Interviewer: The target is a thiol:disulfide interchange protein from Pseudomonadota.

Target sequence: MIKQLYKFGGLALLLSLLSLPASAQPSRFVAGTHYTELPQAVRTNDASKVEVLEVFWYGCGHCFRFQPIVDAWAEDLPDYVDYQRFPAIWNDLMAVHAQAFYTAENLGVVDKVHAPIFDAINVQRNRLQNERQLATLFAQHGVSEEDFSTAFNSFQVKTQVNQAQRKMQDYQIRSTPNVIVNGKYLIATNEAVQTQEQMLEVVDFLVAREQAAL

Starting minibinder: DEPVSFEEALRIFLEEFAEVLKKAPKLNDVKGQSIGLTRPLDDGIWFYAMYDRWDDKFSLEVKRFKR

Backbone model:
């Protein structure tokens, strides 16, 4: 029995040597080229999953074009992926749009109003710049003006907007759209990532790597 | 150890934002990318800048957050 173990020891050593170079192999995607590492990891909503955070602004034309692409990508996500949306905020108009997003999220109607808000701004050129304009749109999609006003003006939504404004720094956001993986990596289009589909290829790579490290 | 003046902080911030704009990717001659920058200052004051390529609009805002 012991002599048989010596025979298998050499094979196990060879197998372990073949597996060692995995970290030394050229990576398909490289930090500083295809994605940015954040200086500090940002806490995710569910540490048992890999968070994928879509950073958007309803007034962003690239974000509008990204919607069918990211929606198709999100159709069959594994259970270990926590897909979330984050409204970027650099000014008062974007803060009002973020307030609308959190209102929709808290009312459970994102699926009903998300695309209509994008369409109103990017196709119809309706800026949706105040509560009244947003209330009208939400009413067209089955949300009473009373329910909208209550949620839109709630302490919870105001807190969510203030928190999002602060998180803009934590996430190092410089453009929309972009994607943040597990609070650690920022992916945006650049010279090496030239399409929004390629952004999601980088995201899938990082999600797989982060999932393996859970 | 002297605090950076508001005017100097603003100048530094705008220089940084200019660099962000220079580095922003050109993608299929696409109008509609939003480019921005966030910078916290002392005492809960924050600078925000954004350039909306769709409308050619620039914004600069100063916000104060409560704790």
């Amino acid at each position: 029995m012991i002599k048989q173990l010596y025979k298998f020891g050499g094979l196990a050593l060879l197998l372990s040597l073949l597996s060692l170079p995995a970290s030394a192999q050229p990576s398909r995607f490289v930090a500083g080229t295809h994605y940015t590492e954040l200086p500090q990891a940002v806490r995710t909503n569910d540490a048992s999953k890999v968070e994928v955070l879509e950073v958007f602004w309803y007034g962003c034309g690239h974000c509008f074009r990204f919607q069918p692409i990211v929606d198709a990508w999100a159709e069959d996500l594994p259970d270990y992926v926590d897909y979330q949306r984050f409204p970027a905020i650099w000014n008062d108009l974007m803060a009002v749009h973020a307030q609308a997003f959190y209102t929709a999220e808290n009312l459970g109607v994102v699926d009903k109003v998300h695309a209509p808000i994008f369409d109103a701004i990017n196709v119809q050129r309706n800026r949706l710049q105040n509560e009244r304009q947003l209330a009208t749109l939400f009413a067209q999609h089955g949300v009473s003006e009373e329910d909208f006003s209550t949620a839109f003006n709630s302490f919870q939504v105001k807190t969510q907007v203030n928190q999002a404004q602060r998180k803009m720094q934590d996430y190092q956001i410089r453009s929309t759209p972009n994607v943040i993986v597990n609070g650690k990596y920022l992916i945006a289009t650049n010279e090496a990532v030239q399409t929004q589909e390629q952004m999601l290829e980088v995201v899938d790579f990082l999600v797989a790597r982060e999932q393996a490290a859970l | 150890d002297e605090p950076v003046s508001f005017e100097e902080a603003l100048r530094i911030f705008l220089e940084e934002f200019a660099e962000v704009l220079k580095k922003a990717p050109k993608l299929n001659d696409v109008k509609g990318q939003s480019i921005g920058l966030t910078r916290p200052l002392d005492d809960g004051i924050w600078f925000y800048a954004m350039y909306d390529r769709w409308d050619d609009k620039f914004s600069l805002e100063v916000k104060r957050f409560k704790r």

All structures and binding effects discussed here are predicted, not measured.

In the first round, what is the effect of the binder edits K31S, Q33H, W46N and D52Q?

Designer: Strongly negative, as predicted. Binder W46 originally rests against target R166 and Q169, and binder D52 against target W57, while the other two only graze the target. The variant has no reliable placement. Losing the broad tryptophan ring may matter, but the edits cannot be separated.

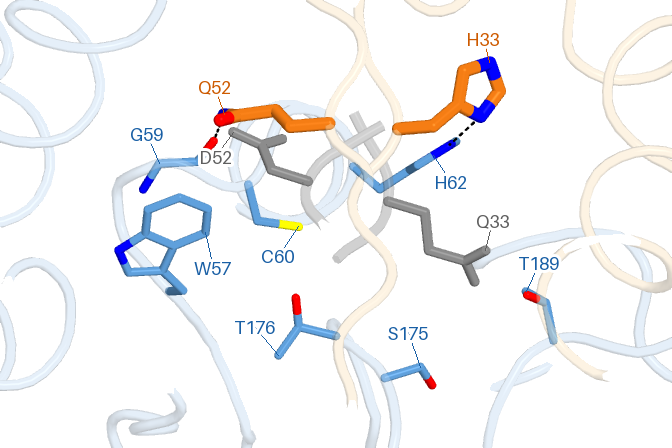
Binder edits Q33H and D52Q, with old side chains gray, new ones orange, and target residues including W57, H62 and T176 blue. Dashes in these pictures mark polar contacts in a single prediction; the discussion ignores those that don't recur across predictions.

Interviewer: Is G36A enhancing, neutral or detrimental?

Designer: Highly detrimental to predicted affinity. Binder G36, in the first strand, forms a backbone hydrogen bond with target R174. With alanine, no convincing complex emerges, perhaps because the added methyl keeps the backbones apart.

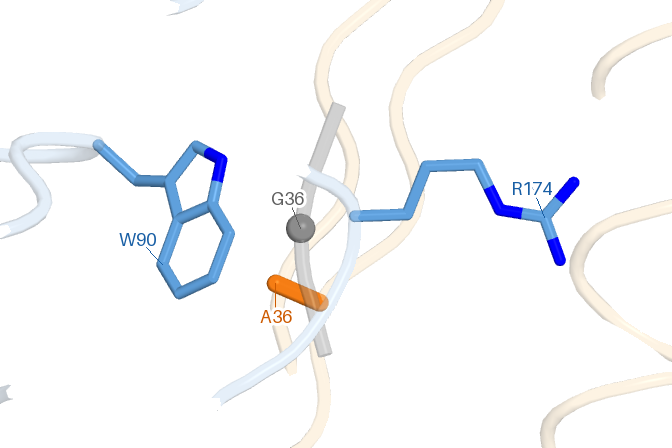
Binder edit G36A beside target W90 and R174.

Interviewer: Which way do D29T and K66D push binding?

Designer: Sharply downward, in the model. Of these binder loop residues, D29 has no lasting contact, while K66 hydrogen-bonds through its backbone to target R166. The variant's position is uncertain, and those contacts don't explain why.

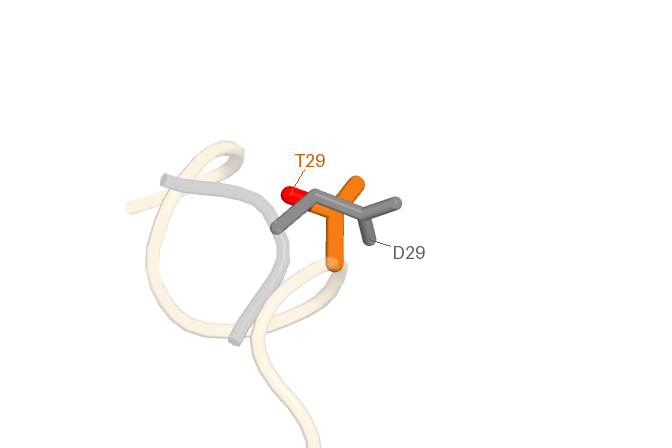
Binder edit D29T, with no target residue near enough to draw.

Interviewer: Does L37Y hold the target more firmly than the baseline does?

Designer: No, it is expected to hold far less firmly. Binder L37, in the first strand, lies against target R174. Tyrosine is bulkier, but without a dependable bound structure I can't identify a clash.

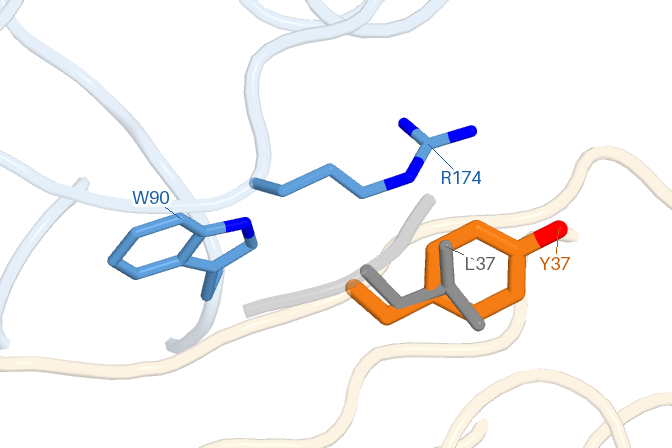
Binder edit L37Y beside target W90 and R174.

Interviewer: Is binding lower or higher after D55R?

Designer: Predicted binding is much lower. Binder loop residue D55 forms a salt bridge with target R125, and the variant finds no clear binding position. Reversing the charge plausibly removes an attraction this baseline depends on.

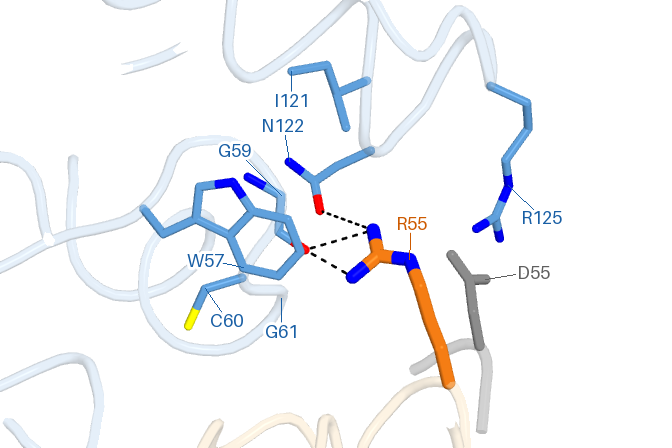
Binder edit D55R with target residues including W57, G59 and R125.

Interviewer: What is the predicted effect of L37Y together with E61Q?

Designer: Negative. Binder Y37 now sits against target R174, as leucine does. In the third strand, binder Q61 hydrogen-bonds to target D92 without glutamate's charge repulsion, but gives up packing against target N91 and D92. Binder V20 and P25 also lose contacts, which new ones from binder E16 and K63 apparently don't offset. The starting design remains the baseline.

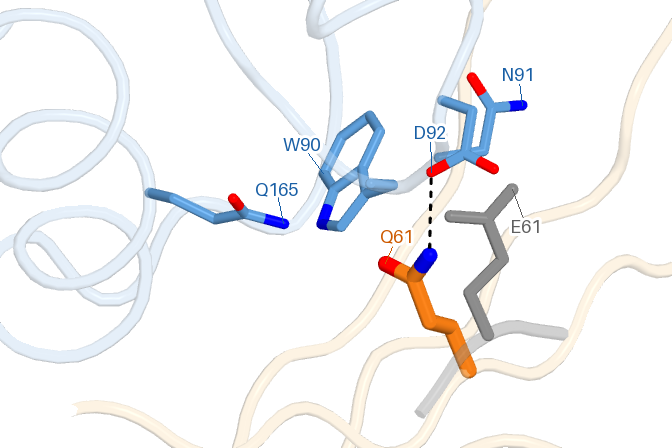
Binder edit E61Q with target W90, N91, D92 and Q165.

Interviewer: How would you classify K31F?

Designer: As very detrimental to modelled affinity. Binder loop residue K31 only brushes target H62, yet the phenylalanine variant cannot be placed with confidence. So faint a contact leaves the result unexplained.

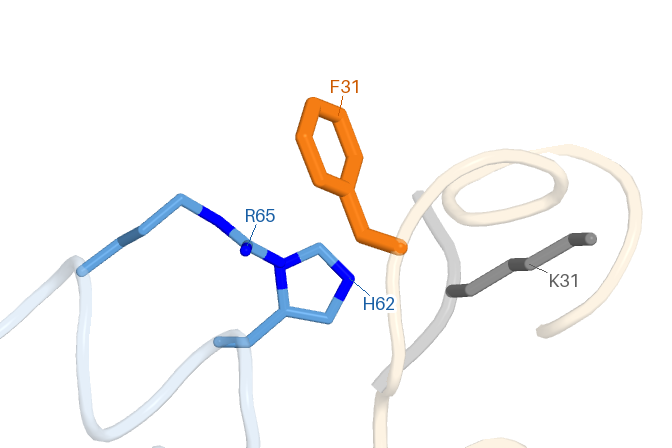
Binder edit K31F near target H62 and R65.

Interviewer: In which direction do Y48F, M50F, K57E and F65L move binding?

Designer: Upward, by prediction, making this the new baseline. In the binder's third strand, E57 forms a salt bridge with target R127, where lysine faces a like charge. In its second strand, F48 stays against target W90 but loses tyrosine's contacts with target Q165, including a hydrogen bond. Binder F50 covers target W57, W90 and M94 as methionine does, a hydrophobic patch that should suit a ring.

Binder L65 keeps the loop against target Q165 and R166, giving up N162 and adding a backbone hydrogen bond to R166. Binder E16 also gains a salt bridge with target R174. Better charge pairing is a plausible contributor, but no edit is isolated.

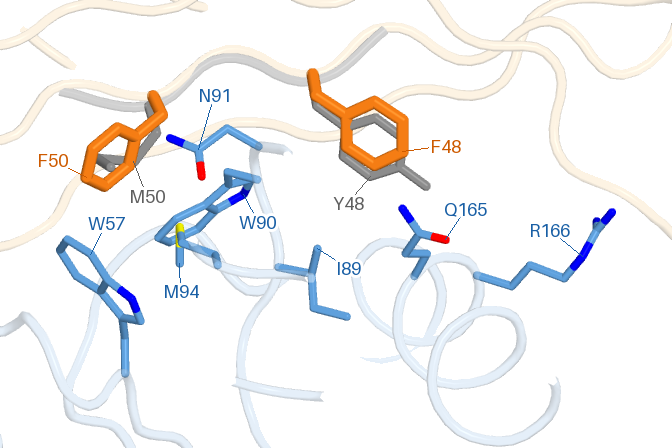
Binder edits M50F and Y48F with target residues including W57, W90, M94 and Q165.

Interviewer: Does V20I leave the target more firmly bound than that baseline?

Designer: No, far less firmly, according to the prediction. Binder V20, in the first helix, touches target R174. The isoleucine variant has no trustworthy fit, so there may be little room for an extra carbon.

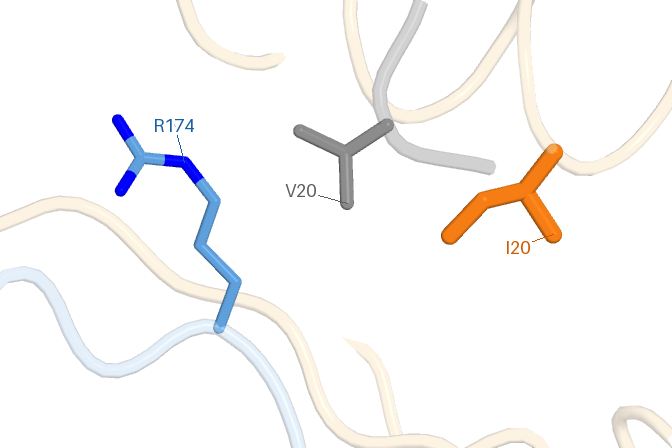
Binder edit V20I near target R174, with the variant laid onto the earlier design's pose.

Interviewer: Is binding lower or higher with E16L, I35V, F48T and L65Q?

Designer: Computed binding is far lower. The edits remove binder E16's charge pairing with target R174, binder F48's ring against target W90, and binder L65's nonpolar surface against target Q165 and R166. Binder I35 makes only glancing contact. No reliable complex is predicted, and any of these changes could contribute.

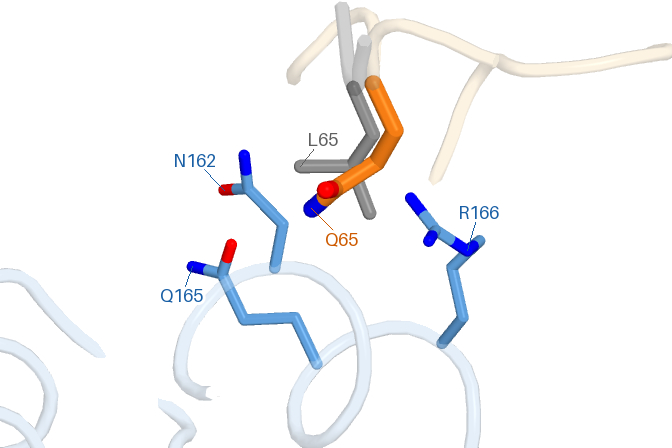
Binder edit L65Q with target N162, Q165 and R166.

Interviewer: What's the effect of P40E and D55R?

Designer: Positive, as modelled, and both carry forward. In the first strand, binder E40 replaces proline's packing against target Q169 with a backbone hydrogen bond. Binder R55 hydrogen-bonds to the backbone of target G59, despite the like charge of target R127 nearby.

D55R alone fares badly on the starting design, but in this round's baseline binder D55 only skims target R125. With no salt bridge left to lose, the swap may cost less. P40E could also account for the gain.

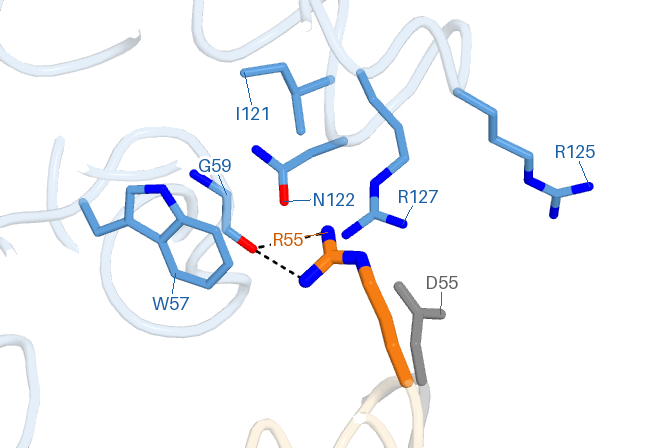
Binder edit D55R with target residues including G59, R125 and R127.

Interviewer: On this baseline, is K31F enhancing, neutral or detrimental?

Designer: Enhancing, the prediction says, and it joins the baseline. Binder K31 has no persistent contact here, whereas F31 settles against target N190 and E191. Neighbouring binder V30 gains a backbone hydrogen bond to target T189 and contact with target Q194. The ring seems to anchor the loop. Since the same edit fares so poorly on the starting design, its value evidently depends on the edits accepted in between.

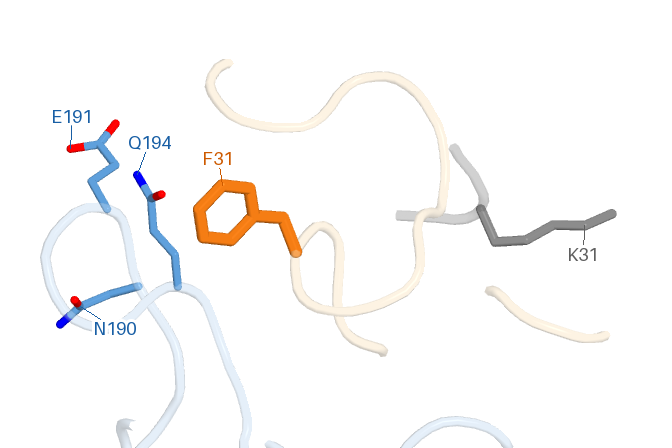
Binder edit K31F with target N190, E191 and Q194, the old binder laid onto the new pose.

Interviewer: Where do R55Q and L65D push binding?

Designer: Steeply downward, in the prediction. Binder Q55 loses the hydrogen bond to target G59 and only grazes target R125. Binder D65 loses leucine's hold on target R166 and scarcely reaches target N162 and Q165; aspartate may be too polar to replace that packing. Elsewhere, binder V30 loses its contacts, and binder T38 trades its hydrogen bond with target W90 for one with the backbone of target I89.

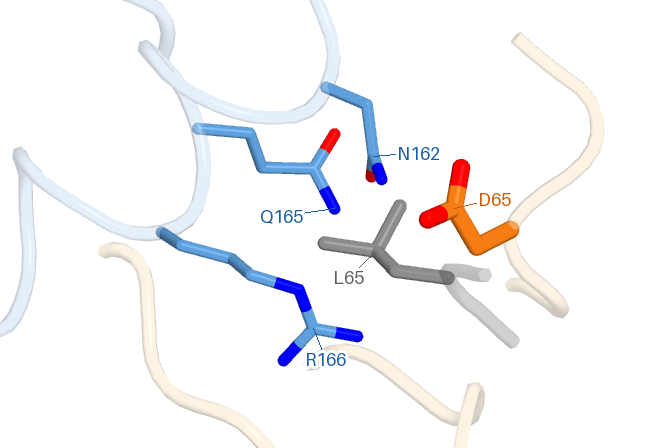
Binder edit L65D with target N162, Q165 and R166.

Interviewer: Do E57V and L65E give a firmer hold than the baseline?

Designer: No, a much weaker one is expected. Binder E65 gains a salt bridge with target R166 but loses leucine's packing and backbone hydrogen bond, while binder V57 loses the salt bridge with target R127. Binder V30 and T38 change contacts as in the previous round. The new charge pair, even with new backbone bonds from binder F31 and S34, apparently cannot cover those losses.

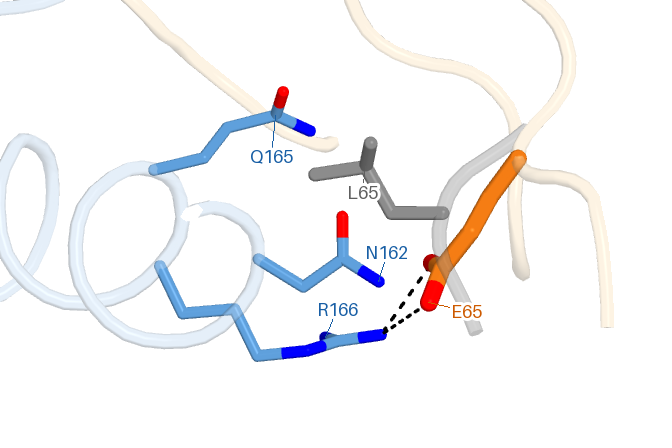
Binder edit L65E with target N162, Q165 and R166.

Interviewer: Is binding lower or higher after N28E, Q33F, T38N and W54E?

Designer: Far lower, as computed. Binder T38, in the first strand, hydrogen-bonds to target W90 and rests against target M168, while the three loop residues only brush target H62. The variant's placement is unresolved. Losing threonine is a natural suspect, though the edits come together.

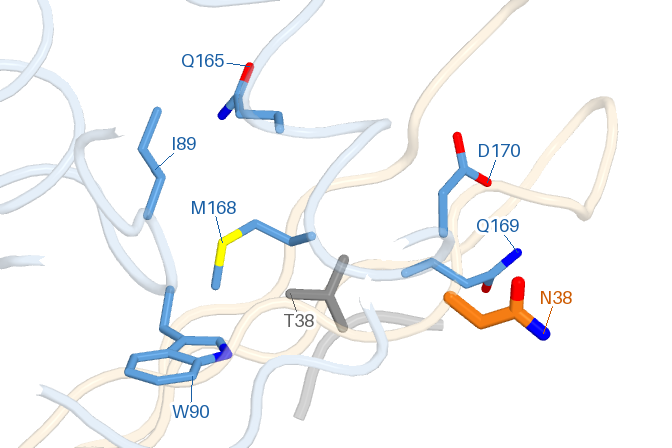
Binder edit T38N with target residues including W90, M168 and Q169, the variant laid onto the earlier design's pose.

Interviewer: Which design is best overall?

Designer: The one carrying K31F, P40E, Y48F, M50F, D55R, K57E and F65L. It is predicted to bind far better than the start, with a confidently modelled interface.

Final sequence: DEPVSFEEALRIFLEEFAEVLKKAPKLNDVFGQSIGLTRELDDGIWFFAFYDRWRDEFSLEVKRLKR

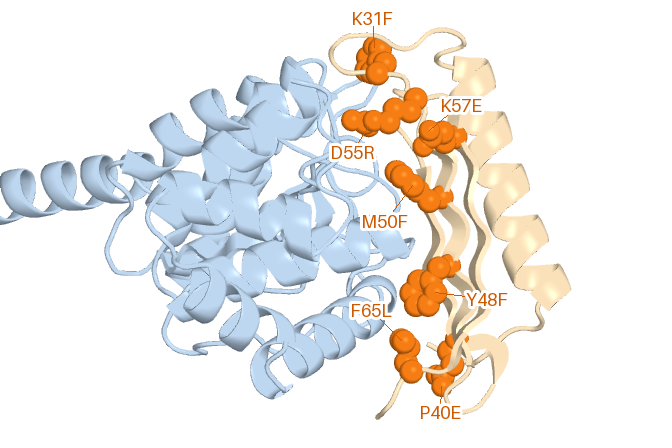
The final complex, with the target pale blue, the binder pale orange, and side chains that differ from the start as orange spheres.

Interviewer: What does this target want from a binder?

Designer: The predictions favor a close-fitting first strand, with binder G36 and L37 against target R174 and binder T38 bonded to target W90. They favor hydrophobic cover from binder F48 and F50 over the target's W57, W90 and M94 patch, and from binder W46 and L65 along the target helix bearing R166. Around these, binder E16, E57 and K63 pair with target R174, R127 and D92, respectively. Binder F31 and R55 supply loop contacts, but are favored only alongside other edits.

The predictions argue against enlarging binder positions 20, 36 or 37. Less certainly, because those edits come in groups, they also discourage polar replacements at binder positions 46, 48 and 65, and giving up binder T38 or E57.